# Fitting a minibinder to a NADAR family protein

The surface covered by this minibinder belongs to a NADAR family protein from a Lachnospiraceae bacterium. It mixes loops and helices, offering aromatic side chains, nonpolar patches and accessible backbone groups. Structures and changes in binding both come from computational prediction, not from laboratory measurement.

The target sequence, possibly a single domain, is: MEKIDSFTGEYEFLSNFTYSPITRYGISVPTAEHAFQMLKATNFNDMQYIAQAHTPGLAKSRGRAVNMRGDWEQVKYEVMYAVQVDKYQQNPQLLKKLLATGDAELEEGNWWHDNIWGNCKCDRCKNIEGRNMLGEILMRVRSELSGNDNPQTTKSAN

The starting binder, 66 residues long, is: DDDDSDLDSDDEEAKRAKKFDKFLKFIRKEYKKRVKKARKKGDSSATFAIAFSKFEDEEYKKFMSQ

The binder's helix 1 lies against target Y25, the stretch from L39 to M47, and R69. Helix 2 meets target Y81 and V85 near its beginning and returns to Y25 further along. Every swap is made in the binder, and each mutant is compared with the reference, the best design up to that point.

## Around target Y25 and Y81

The Y60L mutant is predicted to bind the target more strongly than the starting design. In helix 2, the original tyrosine lies against target Y25 and G26 and hydrogen-bonds to the Y25 backbone. Leucine keeps only the contact with the Y25 side of this loop, and elsewhere binder Y31 leaves target V75. These losses do not explain the gain, though they suggest that nonpolar contact suffices here. Y60L becomes the reference.

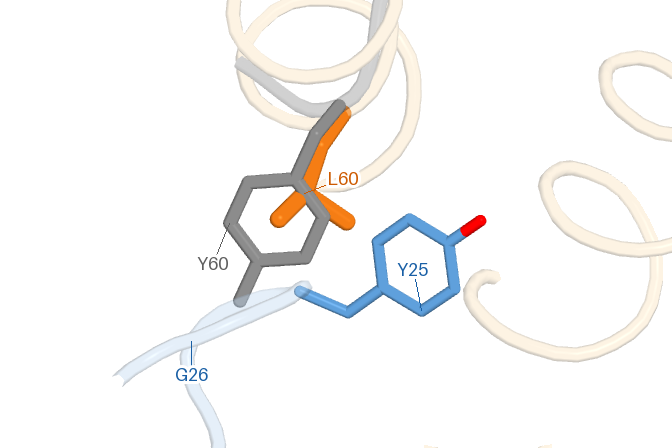
Y60L beside target Y25 and G26, with the old side chain gray, the new one orange and target residues blue. Dashes in these pictures mark polar contacts in a single prediction; the text follows the consensus of the predictions, so the two can differ.

One would expect the F20L mutant to bind far more weakly than the reference. The phenylalanine in helix 1 reaches across target Y25, I27, F44 and M47, whereas leucine meets only F44. Binder L24 shifts from target T42 toward Y25 and N43. A broad, flat ring seems well suited to spanning this hydrophobic patch, and F20 stays.

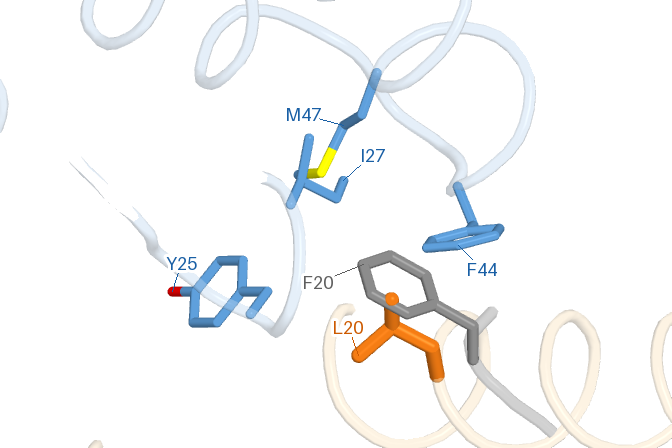
F20L with target Y25, I27, F44 and M47.

Introduce S45D and the prediction is a steep decline in binding. The serine, early in helix 2, only grazes target E78 and Y81, yet with aspartate the binder has no reliable modelled position. Placing a carboxylate near that of E78 may be the difficulty. The swap is dropped.

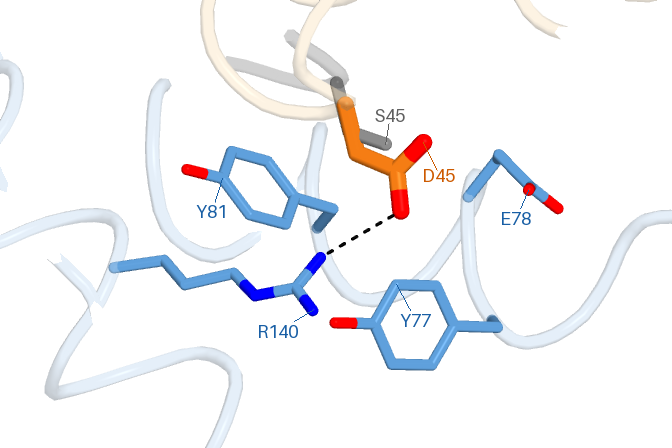
S45D with target Y77, E78, Y81 and R140.

## Helix 1 against target F44, M47 and R69

The L24F mutant is computed to bind much less strongly than the reference. Leucine sits one helical turn from binder F20 and rests against target T42 and M47. With phenylalanine the placement of the binder becomes uncertain, perhaps because a rigid ring cannot fit the space that leucine occupies.

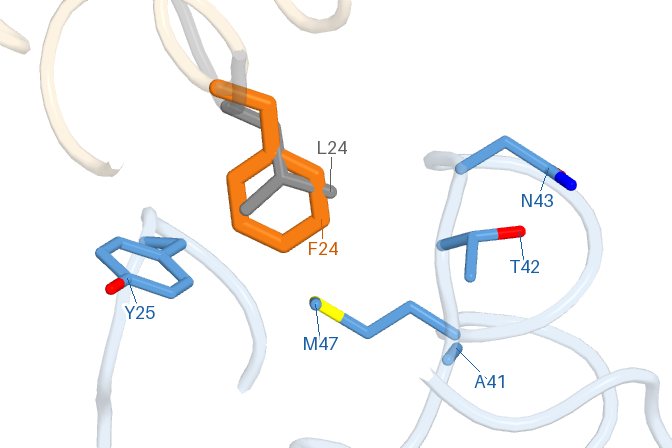
L24F with target Y25, A41, T42, N43 and M47.

One would expect F20W to leave the binder with a far weaker hold. Tryptophan preserves aromatic character, but no dependable arrangement emerges to replace phenylalanine's contacts with target Y25, I27, F44 and M47. Taken with F20L, this suggests that the patch is sensitive to shape as well as hydrophobicity.

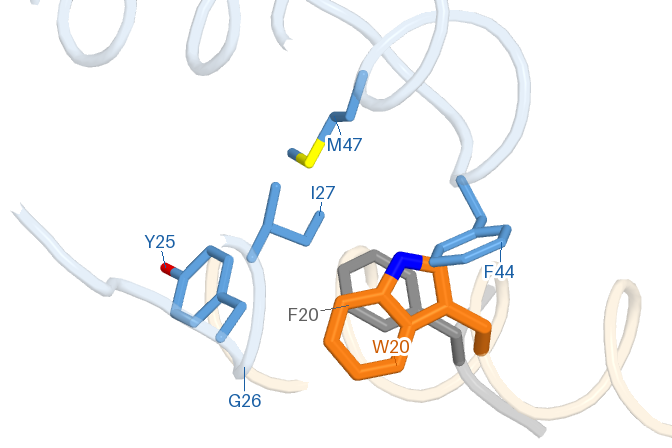
F20W, overlaid on the earlier design's pose, with target Y25, G26, I27, F44 and M47.

With L24T comes a large fall in predicted binding, and the complex is no longer well defined. Threonine is shorter and more polar than leucine, so it may fail to reach target T42 and M47. Its branching close to the backbone also tends to suit helices poorly.

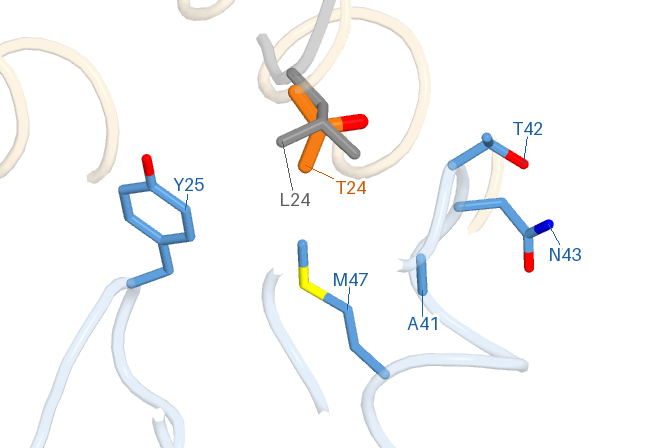
L24T, overlaid on the earlier design's pose, with target Y25, A41, T42, N43 and M47.

The R28N mutant is predicted to bind far less strongly than the reference. Arginine extends from helix 1 to hydrogen-bond with the backbone of target L39 and A41, while lying against the similarly charged R69. Asparagine removes that charge pairing and hydrogen-bonds to R69, but loses the backbone bonds. Binder F20 also leaves target I27, and binder L24 picks up N43. The backbone bonds appear to be worth more than relief from repulsion.

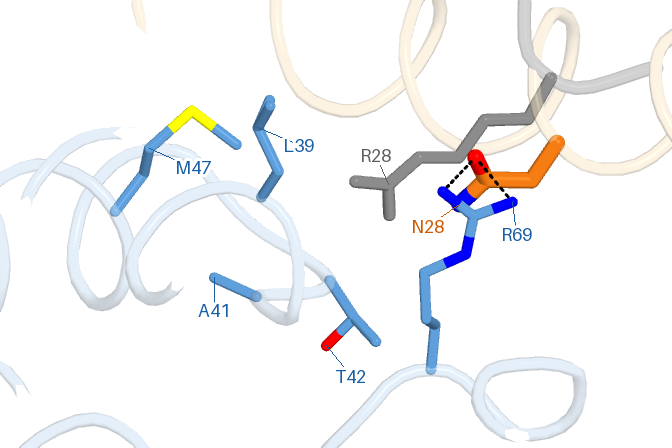
R28N with target L39, A41, T42, M47 and R69.

The L24M mutant would likewise be expected to bind much more weakly. Methionine is nonpolar and close to leucine in size, yet it yields no trustworthy model of the complex. The contact with target T42 and M47 may depend on leucine's forked shape, which a flexible, unbranched chain lacks.

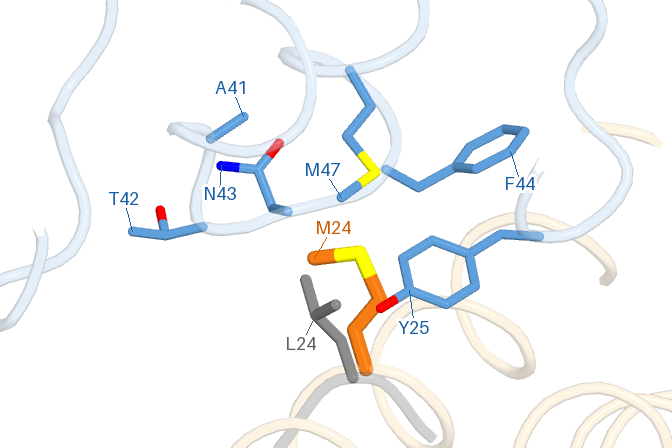
L24M with target Y25, A41, T42, N43, F44 and M47.

Introduce F20G and predicted binding declines. Without a side chain, this position merely brushes target F44, and binder A17 loses its own contact there. Binder L24 trades target T42 for Y25 and N43, while binder I50 gains Q89. Uncovering the hydrophobic patch plausibly accounts for the decline, but the contacts do not show why glycine costs less than leucine.

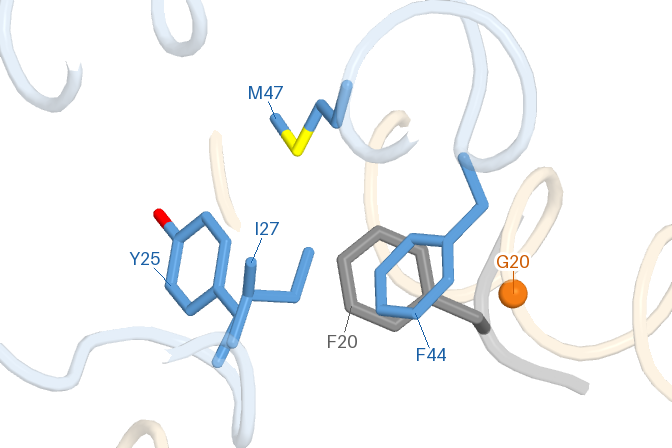
F20G with target Y25, I27, F44 and M47.

The L24S mutant binds far less strongly than the reference in the prediction, and its position on the target is unresolved. A small hydroxyl group offers little in place of leucine's nonpolar contact with target T42 and M47. Larger, smaller and similarly sized replacements all fare badly, which points to a close steric fit. L24 is retained.

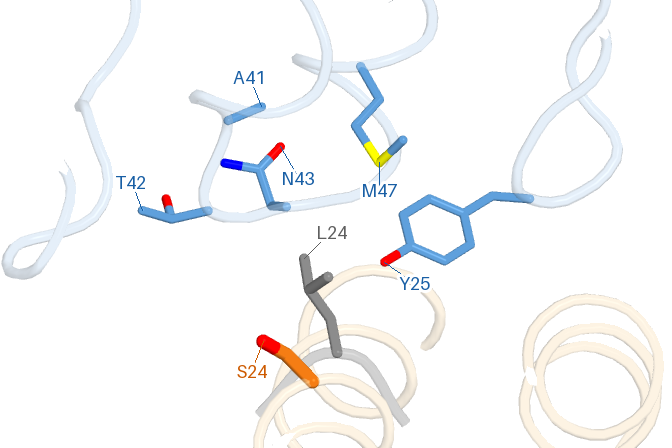
L24S with target Y25, A41, T42, N43 and M47.

One would expect R28S to weaken binding greatly. Serine can form hydrogen bonds, but it is probably too short to reach the backbone of target L39 and A41 as arginine does. No convincing bound arrangement results, so the arginine remains.

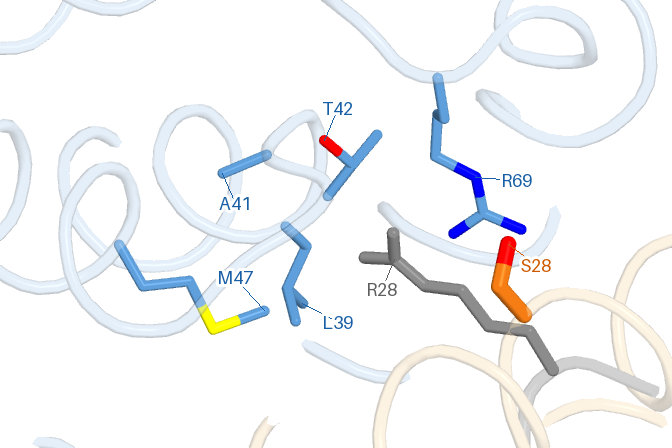
R28S with target L39, A41, T42, M47 and R69.

Swap in F20Q and the result is a decline in modelled binding. Glutamine touches target F44 but gives up Y25, I27 and M47. Nearby, binder F23 gains F44 as A17 loses it, and binder L24 gains target Y25 and N43. These adjustments may soften the loss, yet none of the replacements matches phenylalanine.

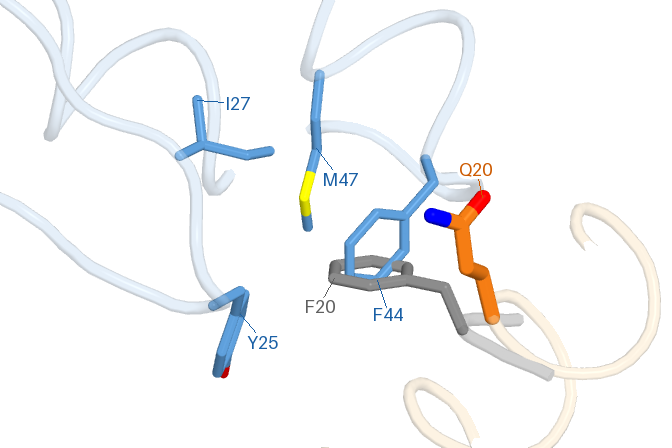
F20Q with target Y25, I27, F44 and M47.

## The edge formed by target N43 to N45

The A17Q mutant is predicted to bind about as strongly as the reference. Alanine, earlier in helix 1, rests on target F44. Glutamine preserves this contact and adds a hydrogen bond to target N45. At an interface edge, such a bond may simply replace one made with water. The reference keeps its alanine.

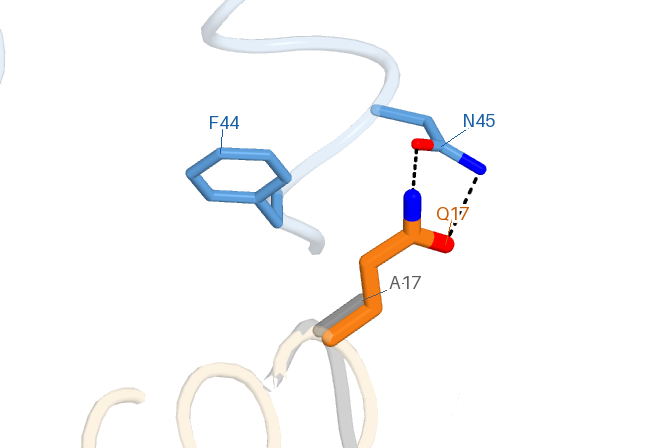
A17Q with target F44 and N45.

The expectation for D21R is far weaker binding. The helix 1 aspartate lies against target N43 and hydrogen-bonds to the backbone of F44, a role suited to a short acceptor. Arginine is long, oppositely charged and a donor, and with it the binder cannot be placed reliably. Losing the backbone bond is a plausible cause, though added bulk could also matter. D21 stays.

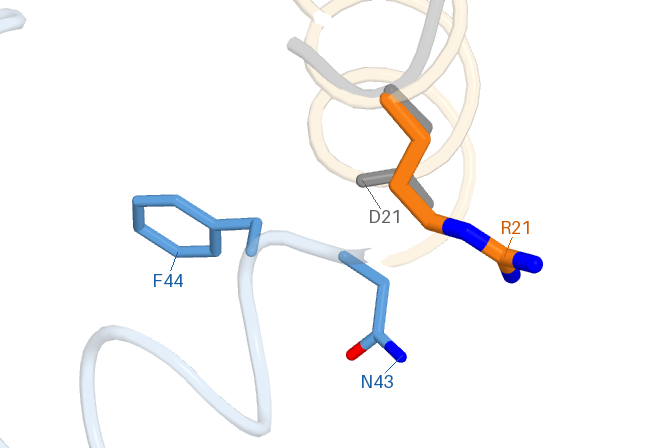
D21R, overlaid on the earlier design's pose, with target N43 and F44.

## The face from target R69 to V85

Introduce A49L and predicted binding improves. In helix 2, alanine touches only target Y81, while leucine extends across Y81, A82 and V85. Elsewhere, binder L24 and I27 gain contact with target Y25, binder I50 gains Q89, and binder E56 loses its hydrogen bond to Y25. The larger side chain seems to cover nonpolar surface that alanine leaves unused. The reference now carries Y60L and A49L.

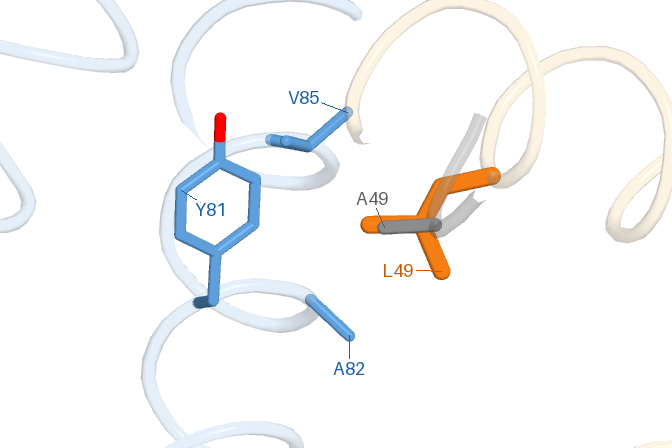
A49L with target Y81, A82 and V85.

The double mutant A46L with E56M is computed to bind about as strongly as this reference. Both swaps lie in helix 2. Binder A46 touches target E144 and hydrogen-bonds to it through its backbone; leucine redirects that bond to Y81 and adds contact with V85 and L145. Methionine at position 56 stays against target Y25 and touches R24, but gives up glutamate's salt bridge to that arginine. Binder I50 also loses target Q89. Gains and losses may cancel, although the separate effects are unknown. Neither swap is kept.

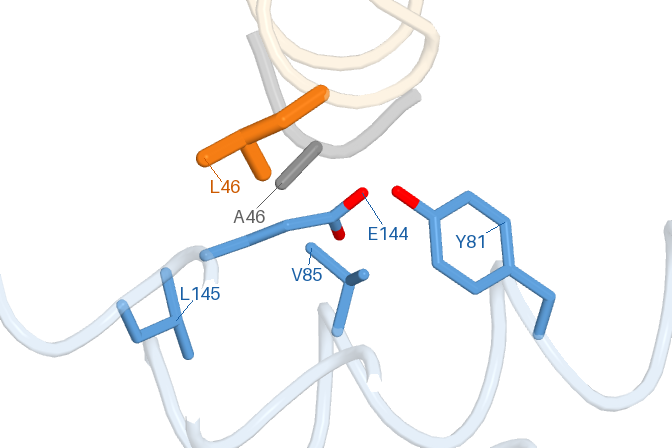
A46L with target Y81, V85, E144 and L145.

One would expect the Y31I mutant to bind far more weakly. This helix 1 tyrosine has only a glancing contact with target E78 in the reference, yet isoleucine leaves the binding arrangement in doubt. So slight a contact does not explain the result. The ring may help support the binder's own fold, and it is retained.

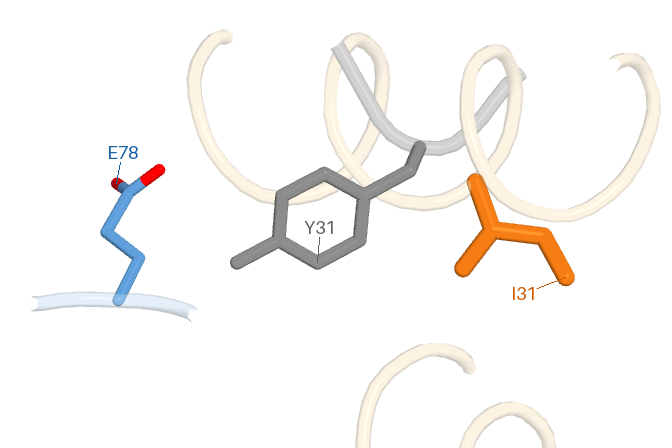
Y31I, overlaid on the earlier design's pose, with target E78.

Combine K32P with S45M and the prediction is an improvement in binding. In helix 1, proline gives up lysine's salt bridge to target D71 and makes no lasting contact. In helix 2, methionine lies against target Y81, as serine does in the reference. Elsewhere, binder Y31 settles against target E78, I50 gains target V85, and E56 recovers its hydrogen bond to target Y25. Binder F20 loses target I27, and binder I27 loses target Y25.

Methionine offers an aromatic ring more nonpolar surface without aspartate's charge, while proline may reshape helix 1. Neither can be credited alone, and both enter the reference.

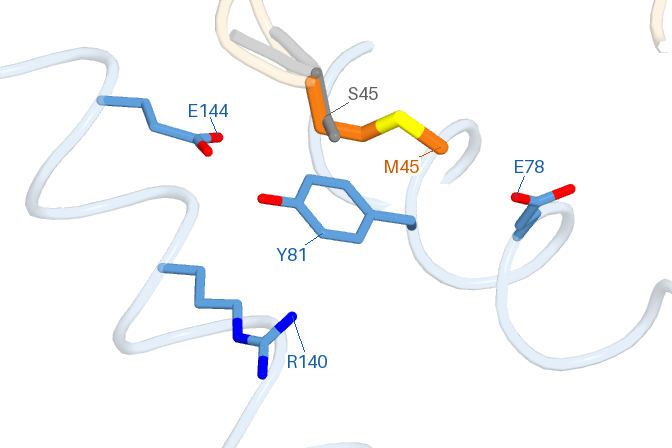
S45M with target E78, Y81, R140 and E144.

The R28L mutant is predicted to bind less strongly than the updated reference. Leucine cannot make arginine's hydrogen bonds to the backbone of target L39 and A41, and it scarcely reaches R69. Binder F20 regains target I27, but binder Y31 loses its packing and hydrogen bond with E78, and binder I50 loses V85. As with asparagine and serine, removing the positive charge does not appear to repay the loss of a long donor. R28 stays.

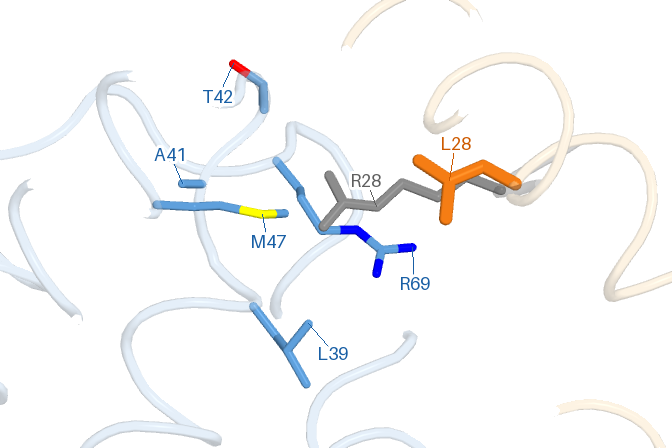
R28L with target L39, A41, T42, M47 and R69.

## The assembled interface

The best design overall carries K32P, S45M, A49L and Y60L. It is predicted to bind far more strongly than the starting design, and its interface is modelled with confidence.

Its sequence is: DDDDSDLDSDDEEAKRAKKFDKFLKFIRKEYPKRVKKARKKGDSMATFLIAFSKFEDEELKKFMSQ

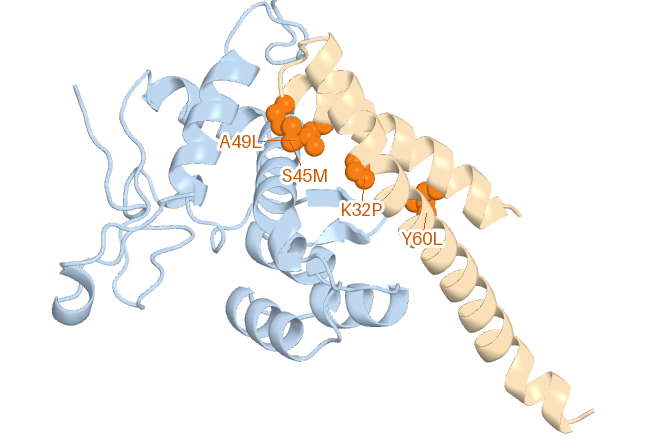
The whole final complex, with the target pale blue, the binder pale orange and side chains that differ from the start as orange spheres.

## What this target wants from a binder

The predictions favor a closely fitted helix 1. Binder position 20 needs phenylalanine across target Y25, F44 and M47, and position 24 needs leucine against target Y25, T42 and M47. Beside them, aspartate at 21 and arginine at 28 engage the target's backbone, the arginine being preferred despite nearby target R69. Tyrosine at 31 is worth keeping and hydrogen-bonds to target E78 in the final model. Position 17 accepts either alanine or glutamine.

On helix 2, the predictions favor nonpolar side chains: leucine at 49 over target Y81, A82 and V85, and leucine at 60 against target Y25. Methionine at 45 is supported only in company with proline at 32.

The predictions argue against aspartate at 45 near target E78, arginine at 21, isoleucine at 31, and shortening the side chain at 28. They also discourage changing positions 20 and 24, where even chemically similar replacements cause large losses in modelled binding.